# Designing a nanobody against a GntR family regulator

The target is a DNA-binding GntR family transcriptional regulator.

Target sequence: MPALPDYFRISNAIIADVKQGRMKAGDKLPSIAELCDKYRVSPSTIRLVFVRLEALEVIDRYQGKGVFVTDPKTWLRKP

Starting nanobody, numbered sequentially rather than by an antibody scheme: EVQLVESGGGVVQPGGSLRLSCAASGFTGTIKAMYWYRQAAGIERELIASIDDSGETLYVDSVKGRFTISRDNSENTMYLQMNSLRAEDTGLYYCASRIRGRIGGTLVTRTYWGQGTLVTVSS

Predicted complex (target, then binder):
């Protein structure tokens, strides 16, 4: 089976954390730097993670306040 | 009703180029980001490029250096310039957009998807 890109694996891991309650609606995501350290990937990889999660409506961005987890009950598409 | 309409797909030989367009209409809000996704047969849709409302772009590694995303804010239109096309680039290319607007007085941001335009790269 072909290897999945890092951004895809990392975004799926975050989705799983939300579904299983390890991250709750309203929780603020760690910074890009913190996520790079955690997953040992580049900032561009984490930005791709955020792009995918935003498009799937798993997270939302508030100007000047950060990036936050949404309520899984409101997701319109399955991750 | 929000509509995203892709165009520019077609059949091209390996090494060739295509330019895709995506026009967004049917809304009164603000486009926060636009994306290109592609789907090969039997595979889940994959993100290939994005551009946000500040003009910042991101690409997956498989297309870096070959594809260029751009946006014309005056026409709510996004483009994907695809160069050095390969057989593995064959697929249905979808435009997507996150649009902020009001639904029943509440400001919300939603993701909308187009129907796709087919790109076939074959010798």
């Amino acid at each position: 089976m072909p290897a999945l890109p890092d951004y895809f694996r990392i975004s799926n891991a975050i989705i799983a954390d939300v579904k299983q309650g390890r991250m709750k609606a309203g929780d603020k995501l760690p910074s890009i730097a913190e996520l790079c350290d955690k997953y040992r990937v580049s900032p561009s990889t984490i930005r791709l993670v955020f792009v995918r999660l935003e498009a799937l409506e798993v997270i939302d961005r508030y100007q000047g306040k950060g990036v936050f987890v949404t309520d899984p009950k409101t997701w319109l598409r399955k991750p | 009703e929000v509509q995203l309409v892709e165009s520019g797909g077609g059949v091209v030989q390996p090494g060739g180029s295509l330019r895709l367009s995506c026009a967004a209409s049917g809304f009164t809000g603000t486009i926060k980001a636009m994306y290109w996704y592609r789907q090969a047969a039997g595979i889940e849709r994959e993100l290939i490029a994005s551009i946000d409302d500040s003009g910042e772009t991101l690409y997956v590694d498989s297309v870096k250096g070959r594809f260029t995303i751009s946006r014309d804010n005056s026409e709510n239109t996004m483009y994907l310039q695809m160069n050095s096309l390969r057989a593995e680039d064959t697929g249905l290319y979808y435009c997507a957009s996150r649009i902020r607007g009001r639904i029943g007085g509440t400001l919300v941001t939603r993701t909308y998807w187009g129907q796709g335009t087919l790109v076939t790269v074959s010798s």

All structures and outcomes here are computed predictions, so experiments might show something different.

## CDR1, CDR2 and the end of CDR3

How would binding shift if the binder took on Thr57Lys, at a CDR2 position with no lasting contact with the target? It is predicted to stay about the same. Lysine finds no steady partner either, so its charge probably has little to act on. The starting design remains the baseline, the best design so far, on which each new mutant is built.

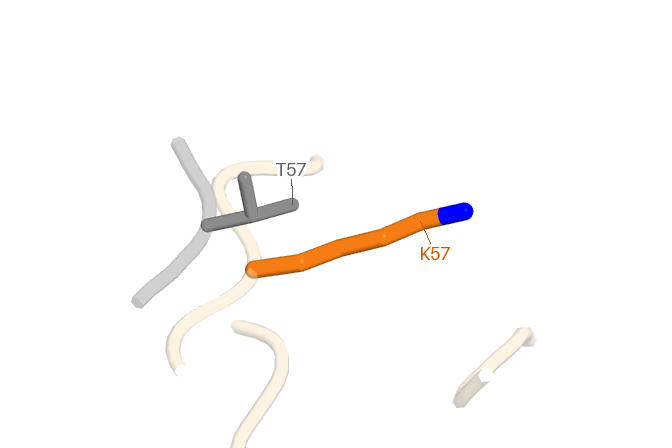
Thr57Lys, with the old side chain in gray and the new one in orange; target residues, blue in the close-ups, are too distant to appear here. Only one of the repeated predictions is pictured each time, with dashes for its possible hydrogen bonds; only those that persist from model to model count as bonds in the text.

Binder Thr111, in CDR3, rests against target Ala55, hydrogen-bonds to that residue's backbone, and makes a backbone hydrogen bond with target Glu57. Is Thr111Asn harmful or helpful to the complex? Harmful, by prediction, and threonine stays. The mutant cannot be placed on the target with confidence, so its contacts are unknown. Threonine offers a hydroxyl and a methyl group close to the main chain, a compact pairing that asparagine may be unable to imitate.

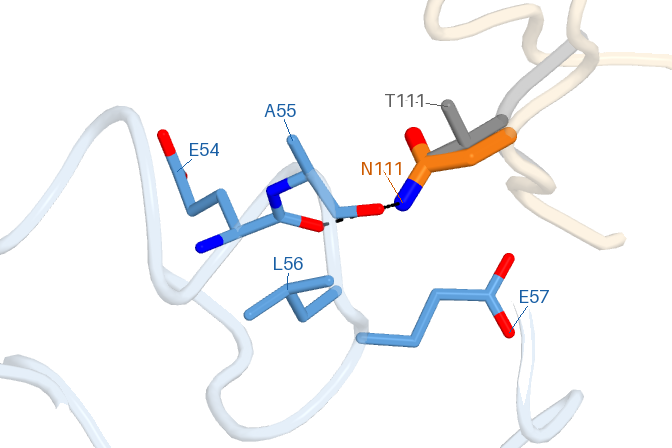
Thr111Asn beside target Glu54, Ala55, Leu56 and Glu57.

In the binder's CDR2, Tyr59 only grazes target Leu48. What would Tyr59Glu do to target engagement? Essentially nothing is expected to change, and the baseline stands. Glutamate makes no stable contact, which suggests that the ring's light touch contributes little.

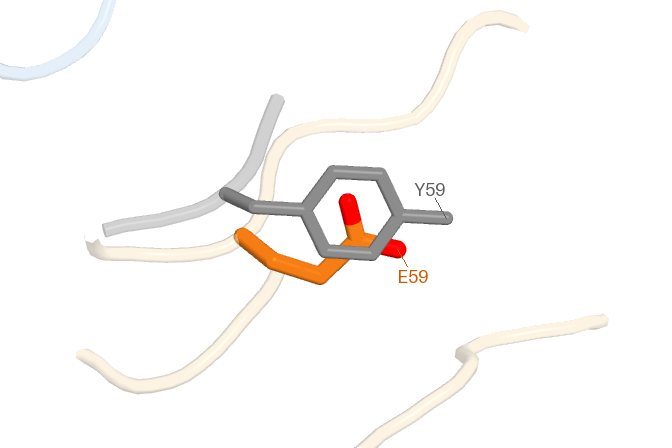
Tyr59Glu, with no target residue near enough to draw.

Put plainly, does Thr30Ser help or harm, given that this CDR1 threonine of the binder has no steady hold on the target? Neither, according to the prediction, so it is not kept. Serine is equally uninvolved. Elsewhere, binder Leu58 loses its contact with target Leu48, at no apparent cost.

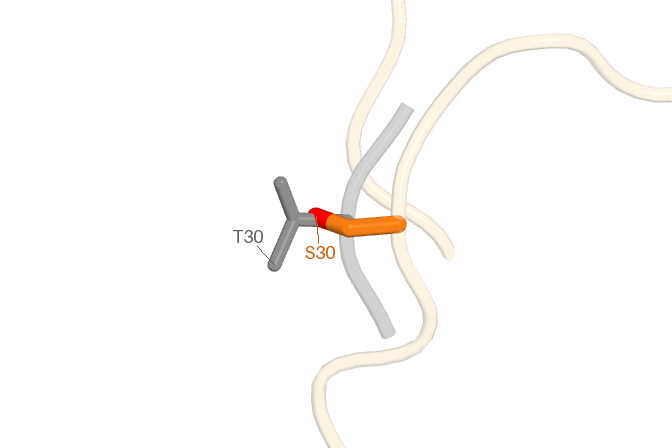
Thr30Ser, with no target residue in drawing range.

## CDR2 along the target helix, and the flank of CDR3

Binder Leu58, in CDR2, lies against Arg47, Leu48 and Val51 on a target helix. Would Leu58Glu hurt how the binder sticks? No, it is predicted to help, and this mutant becomes the baseline. Glutamate still leans on target Arg47 and Val51, and it adds a salt bridge to Arg47. It probably suits this mixed surface because its methylene groups preserve some packing while its carboxylate meets the positive charge.

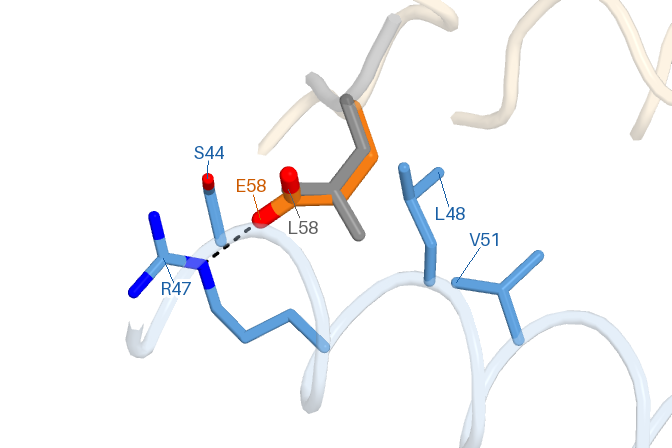
Leu58Glu among target Ser44, Arg47, Leu48 and Val51.

Thr109, in the binder's CDR3, just brushes target Glu57 and Asp60. What is the expected affinity change for Thr109Ser? A predicted increase, so Ser109 joins Glu58 in the baseline. Serine touches the same residues just as lightly. Elsewhere, binder Trp113 gains packing against target Pro79, binder Arg110 comes near the like-charged target Arg77, and binder Arg98 loses a hydrogen bond to the backbone of target Glu54. Removing a methyl group may let the loop settle differently, but these mixed shifts do not clearly explain the gain.

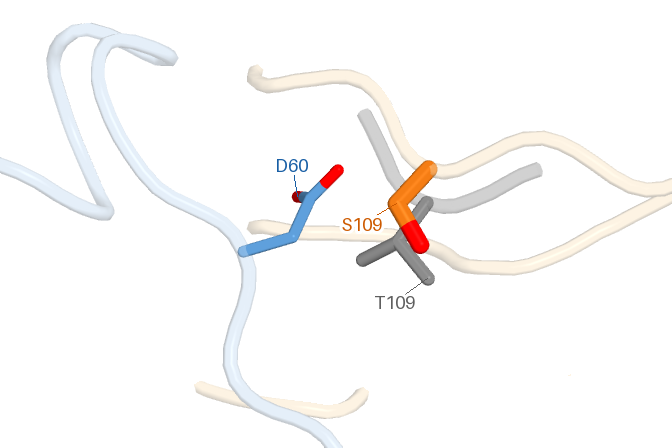
Thr109Ser next to target Asp60.

Binder Glu58 now sits against target Arg47 and Val51, with a salt bridge to the arginine. How would binding shift with Glu58Val? It is predicted to hold about level, and glutamate stays. Valine packs against target Leu48 and Val51. Binder Arg100 gains a hydrogen bond to the backbone of target Arg61, while binder Ser50 and Trp113 lose touch with target Val51 and Pro79, respectively. Gains and losses may cancel. Since valine does as well without it, the salt bridge seems not to be the only way to serve this position.

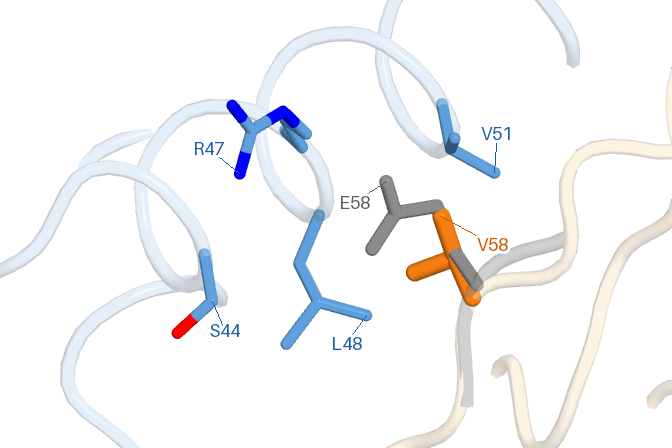
Glu58Val with target Ser44, Arg47, Leu48 and Val51.

Is Ser50Tyr harmful or helpful, where the binder's CDR2 serine nestles against target Val51? Very harmful, the prediction says, and serine is retained. Tyrosine still contacts Val51, but binder Glu58 leaves that residue, instead touching target Leu48 and hydrogen-bonding to target Ser44. The likely trouble is crowding: a large ring in a small residue's place may disturb how its neighbors sit on the helix.

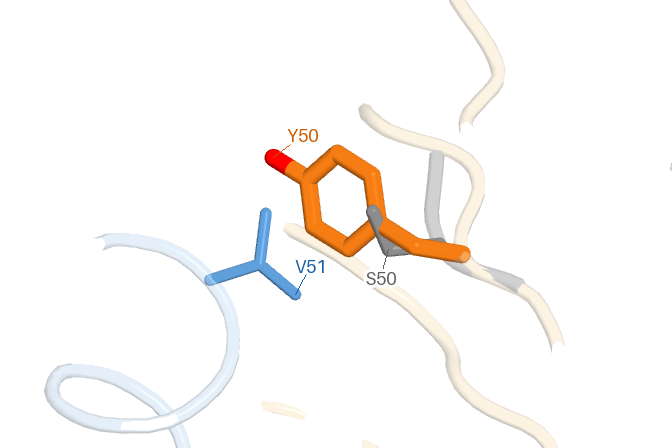
Ser50Tyr against target Val51.

## CDR3 and the acidic patch

Binder Ser109 lies at the fringe of target Glu57 and Asp60, hardly touching them. What consequence would Ser109Asp have for engagement? Much weaker engagement is predicted, so the baseline keeps serine. Aspartate puts a negative charge near target Glu54 and Asp60, and repulsion is the likely cause. A position with little direct contact can still feel nearby charges.

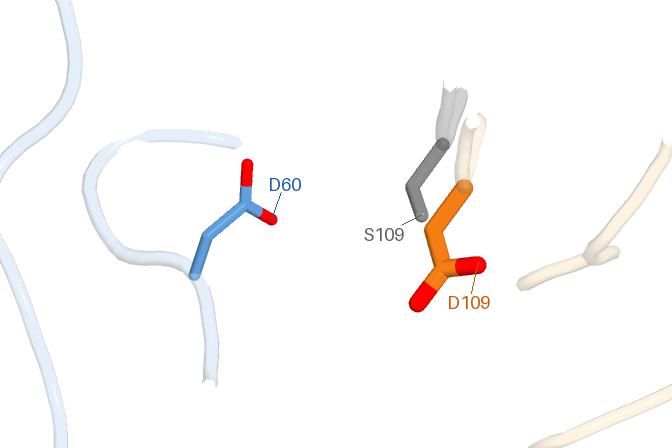
Ser109Asp near target Asp60.

Arg98, in the binder's CDR3, lies against target Glu54 and Glu57 and forms salt bridges with target Glu57 and Asp60. Does Arg98Lys help or harm binding? It harms modelled binding and is set aside. Lysine keeps the bridge to Asp60 but loses the one to Glu57, along with the packing. Binder Arg110 is no longer close to target Arg77, which apparently does not compensate. Lysine's amine probably cannot span these acids as arginine's broad guanidinium group does.

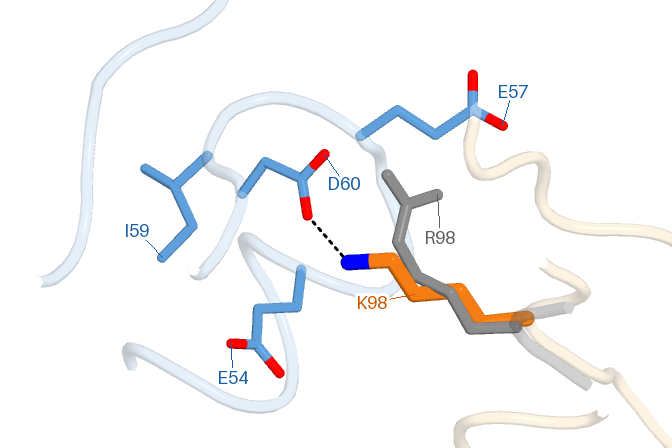
Arg98Lys facing target Glu54, Glu57, Ile59 and Asp60.

Would Arg98Asn hurt, replacing that same binder arginine and its ties to target Glu54, Glu57 and Asp60? No, it is expected to improve binding, and it enters the baseline. Asparagine simply rests against Glu54, with no salt bridges. Around it, binder Tyr35 gains a hydrogen bond to target Glu54, binder Glu58 reaches target Leu48, and binder Arg100 settles against target Tyr62. A shorter side chain may allow a closer fit across the interface. That would also account for lysine, which gives up some of arginine's contacts while keeping most of its length.

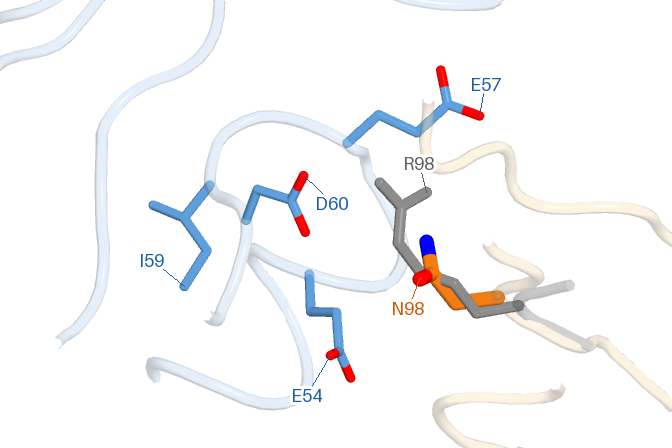
Arg98Asn facing target Glu54, Glu57, Ile59 and Asp60.

What affinity change should we expect from Val108Arg, where the binder's CDR3 valine makes no persistent target contact? None to speak of is predicted, and valine stays. Arginine only skims target Glu57 and Thr74. A positive charge near an acidic surface seems to add little when it forms no stable pair.

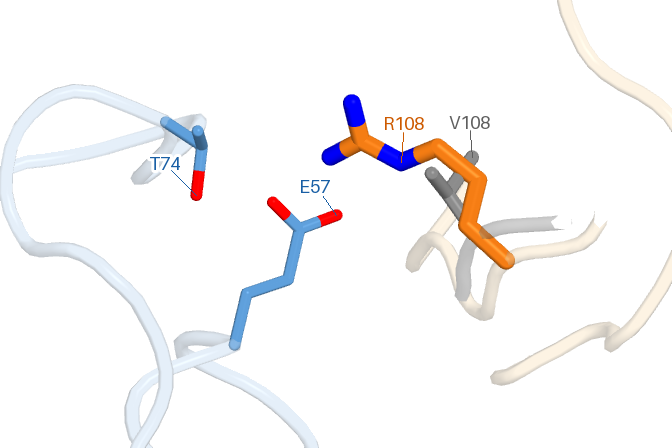
Val108Arg with target Glu57 and Thr74.

## The loops around the helix and strand

Met34, in the binder's CDR1, has no regular partner on the target. How would binding shift with Met34Thr? The computed binding stays much the same, as does the baseline. Threonine has no partner either, although binder Tyr35 next door gains packing against target Glu54. This position usually points into an antibody domain's core, which could explain its small influence on the interface.

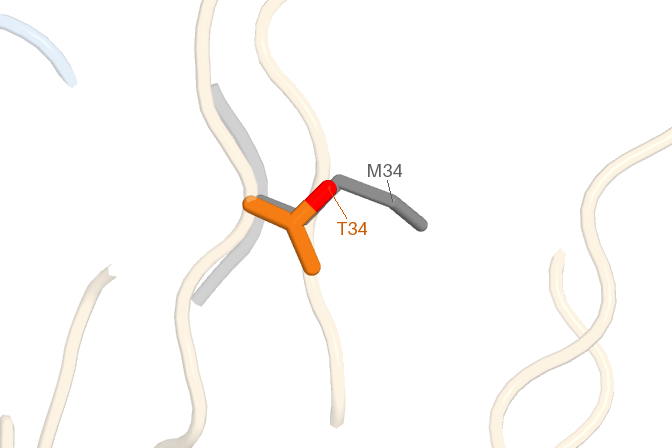
Met34Thr, with no target residue close enough to show.

Its CDR1 neighbor Ala33 makes only glancing contact with target Glu54. Is Ala33Ile harmful or helpful? Roughly neutral, by prediction, and it is not adopted. Isoleucine lightly touches target Val51, Glu54 and Arg61. Binder Lys32 gains a salt bridge to target Glu54, binder Tyr35 a hydrogen bond to the backbone of target Ala55, and binder Arg110 packing against target Leu76. The contacts do not explain why these additions bring no benefit.

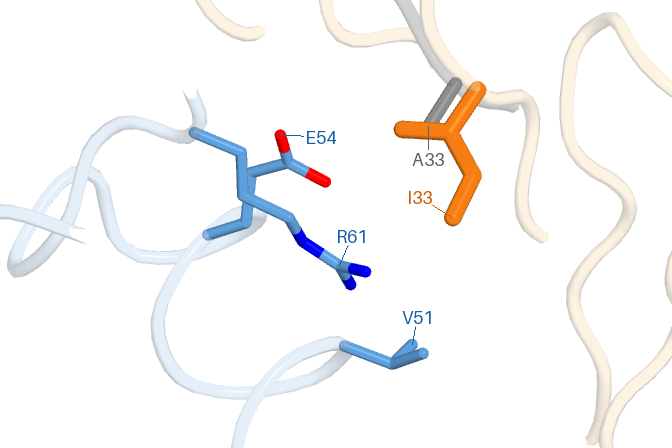
Ala33Ile near target Val51, Glu54 and Arg61.

Binder Arg100, in CDR3, forms a salt bridge with Asp60 and lies against Tyr62, both on a target strand. What would Arg100Thr mean for engagement? It is predicted to weaken, so arginine stays. Threonine keeps no steady contact with the target. It lacks the charge to pair with the aspartate and is probably too short to reach the ring.

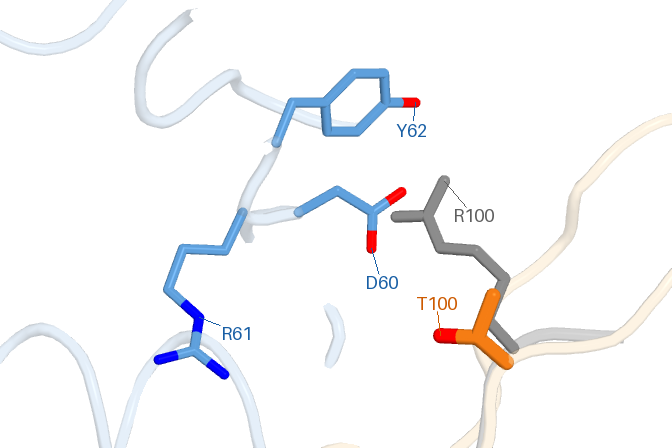
Arg100Thr beside target Asp60, Arg61 and Tyr62.

Does Asp53Ser help or harm, at a binder CDR2 position that does not consistently touch the target? Neither, really: predicted binding is similar, and the baseline is unchanged. Serine makes no lasting contact either. The aspartate is presumably too far from the target's charges for its removal to matter much.

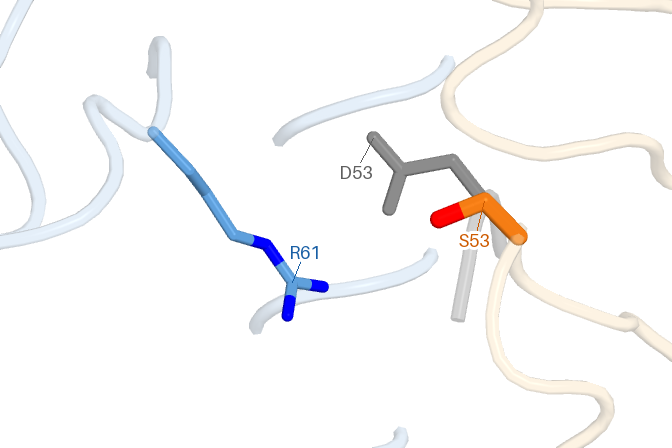
Asp53Ser with target Arg61.

## The tyrosines of CDR1 and CDR2

Binder Tyr35, in CDR1, covers target Val51 and Ala55 and hydrogen-bonds to target Glu54. Would Tyr35Trp hurt how the binder sticks? Yes, it is predicted to hurt, and tyrosine is kept. Tryptophan packs against Val51, Glu54 and Ala55, but the hydrogen bond is gone. Binder Lys32 gains a salt bridge to target Glu54 and binder Glu58 touches target Ser44, without making up the difference. The missing hydroxyl, the bulkier ring or both may be responsible.

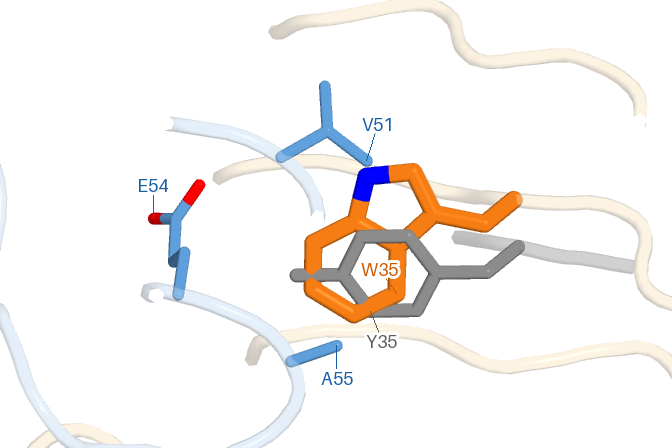
Tyr35Trp against target Val51, Glu54 and Ala55.

Back in CDR2, binder Tyr59 still just reaches target Leu48. What is the expected affinity change for Tyr59Phe? Next to none is predicted, so the baseline holds. Phenylalanine makes the same faint contact. Together with the earlier glutamate mutant, this suggests that neither the hydroxyl nor the ring does much for the interface.

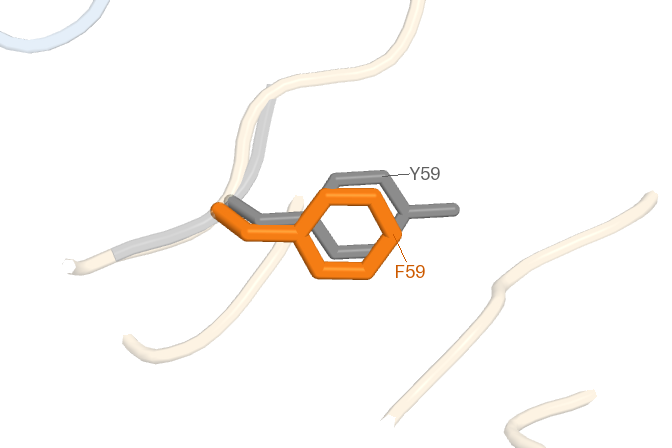
Tyr59Phe, with no target residue near enough to include.

How would binding shift with Tyr35Leu, which replaces the binder ring that rests on target Val51 and Ala55 and hydrogen-bonds to target Glu54? It is predicted to weaken greatly, and the change is dropped. Leucine touches only Ala55, and binder Tyr37 loses its own contact with that residue. Hydrophobicity alone seems insufficient. Tryptophan keeps the packing without the hydrogen bond and suffers less, while leucine forfeits both the bond and the reach to Val51.

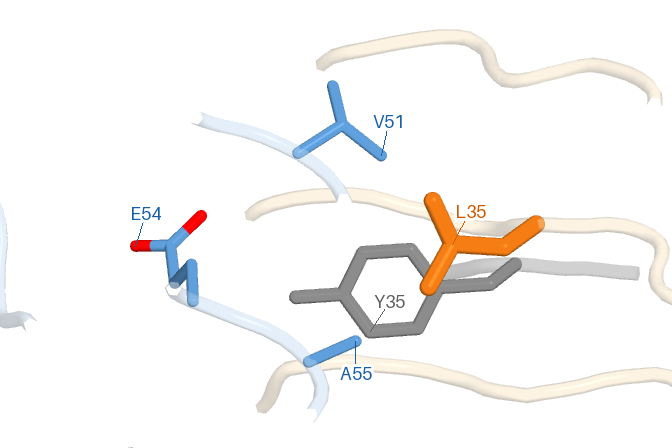
Tyr35Leu against target Val51, Glu54 and Ala55.

## The whole interface

The best design is Leu58Glu/Arg98Asn/Thr109Ser. It is predicted to bind far better than the starting nanobody, with moderate confidence in its modelled interface.

Final sequence: EVQLVESGGGVVQPGGSLRLSCAASGFTGTIKAMYWYRQAAGIERELIASIDDSGETEYVDSVKGRFTISRDNSENTMYLQMNSLRAEDTGLYYCASNIRGRIGGTLVSRTYWGQGTLVTVSS

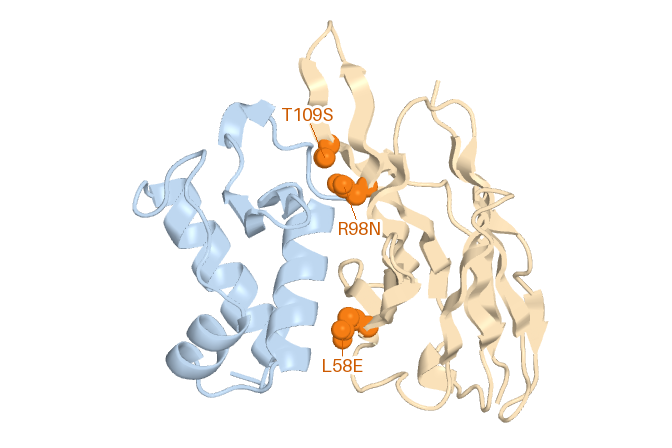
The final complex, with the target in pale blue, the binder in pale orange and the side chains that differ from the start as orange spheres.

Along the target helix, the predictions favor tyrosine at binder position 35, where it combines packing with a hydrogen bond, and a small residue such as serine at 50. Binder position 58 does better with glutamate than leucine, though valine is comparable and the salt bridge to target Arg47 is absent from the final model. The binder's framework residues Tyr37, Arg45, Leu47, Val60 and Trp113 add packing, but no mutant tests them.

In the binder's CDR3, the predictions favor Thr111 for hydrogen bonds at target Ala55 and Glu57, Arg100 for reaching target Asp60 and Tyr62, and the compact, neutral Asn98 and Ser109 beside the acidic patch. The changes tried at binder positions 30, 33, 34, 53, 57, 59 and 108 make little difference. The predictions argue against tryptophan at 35, lysine at 98, threonine at 100 and asparagine at 111, and most strongly against leucine at 35, a bulky ring at 50 and a negative charge at 109.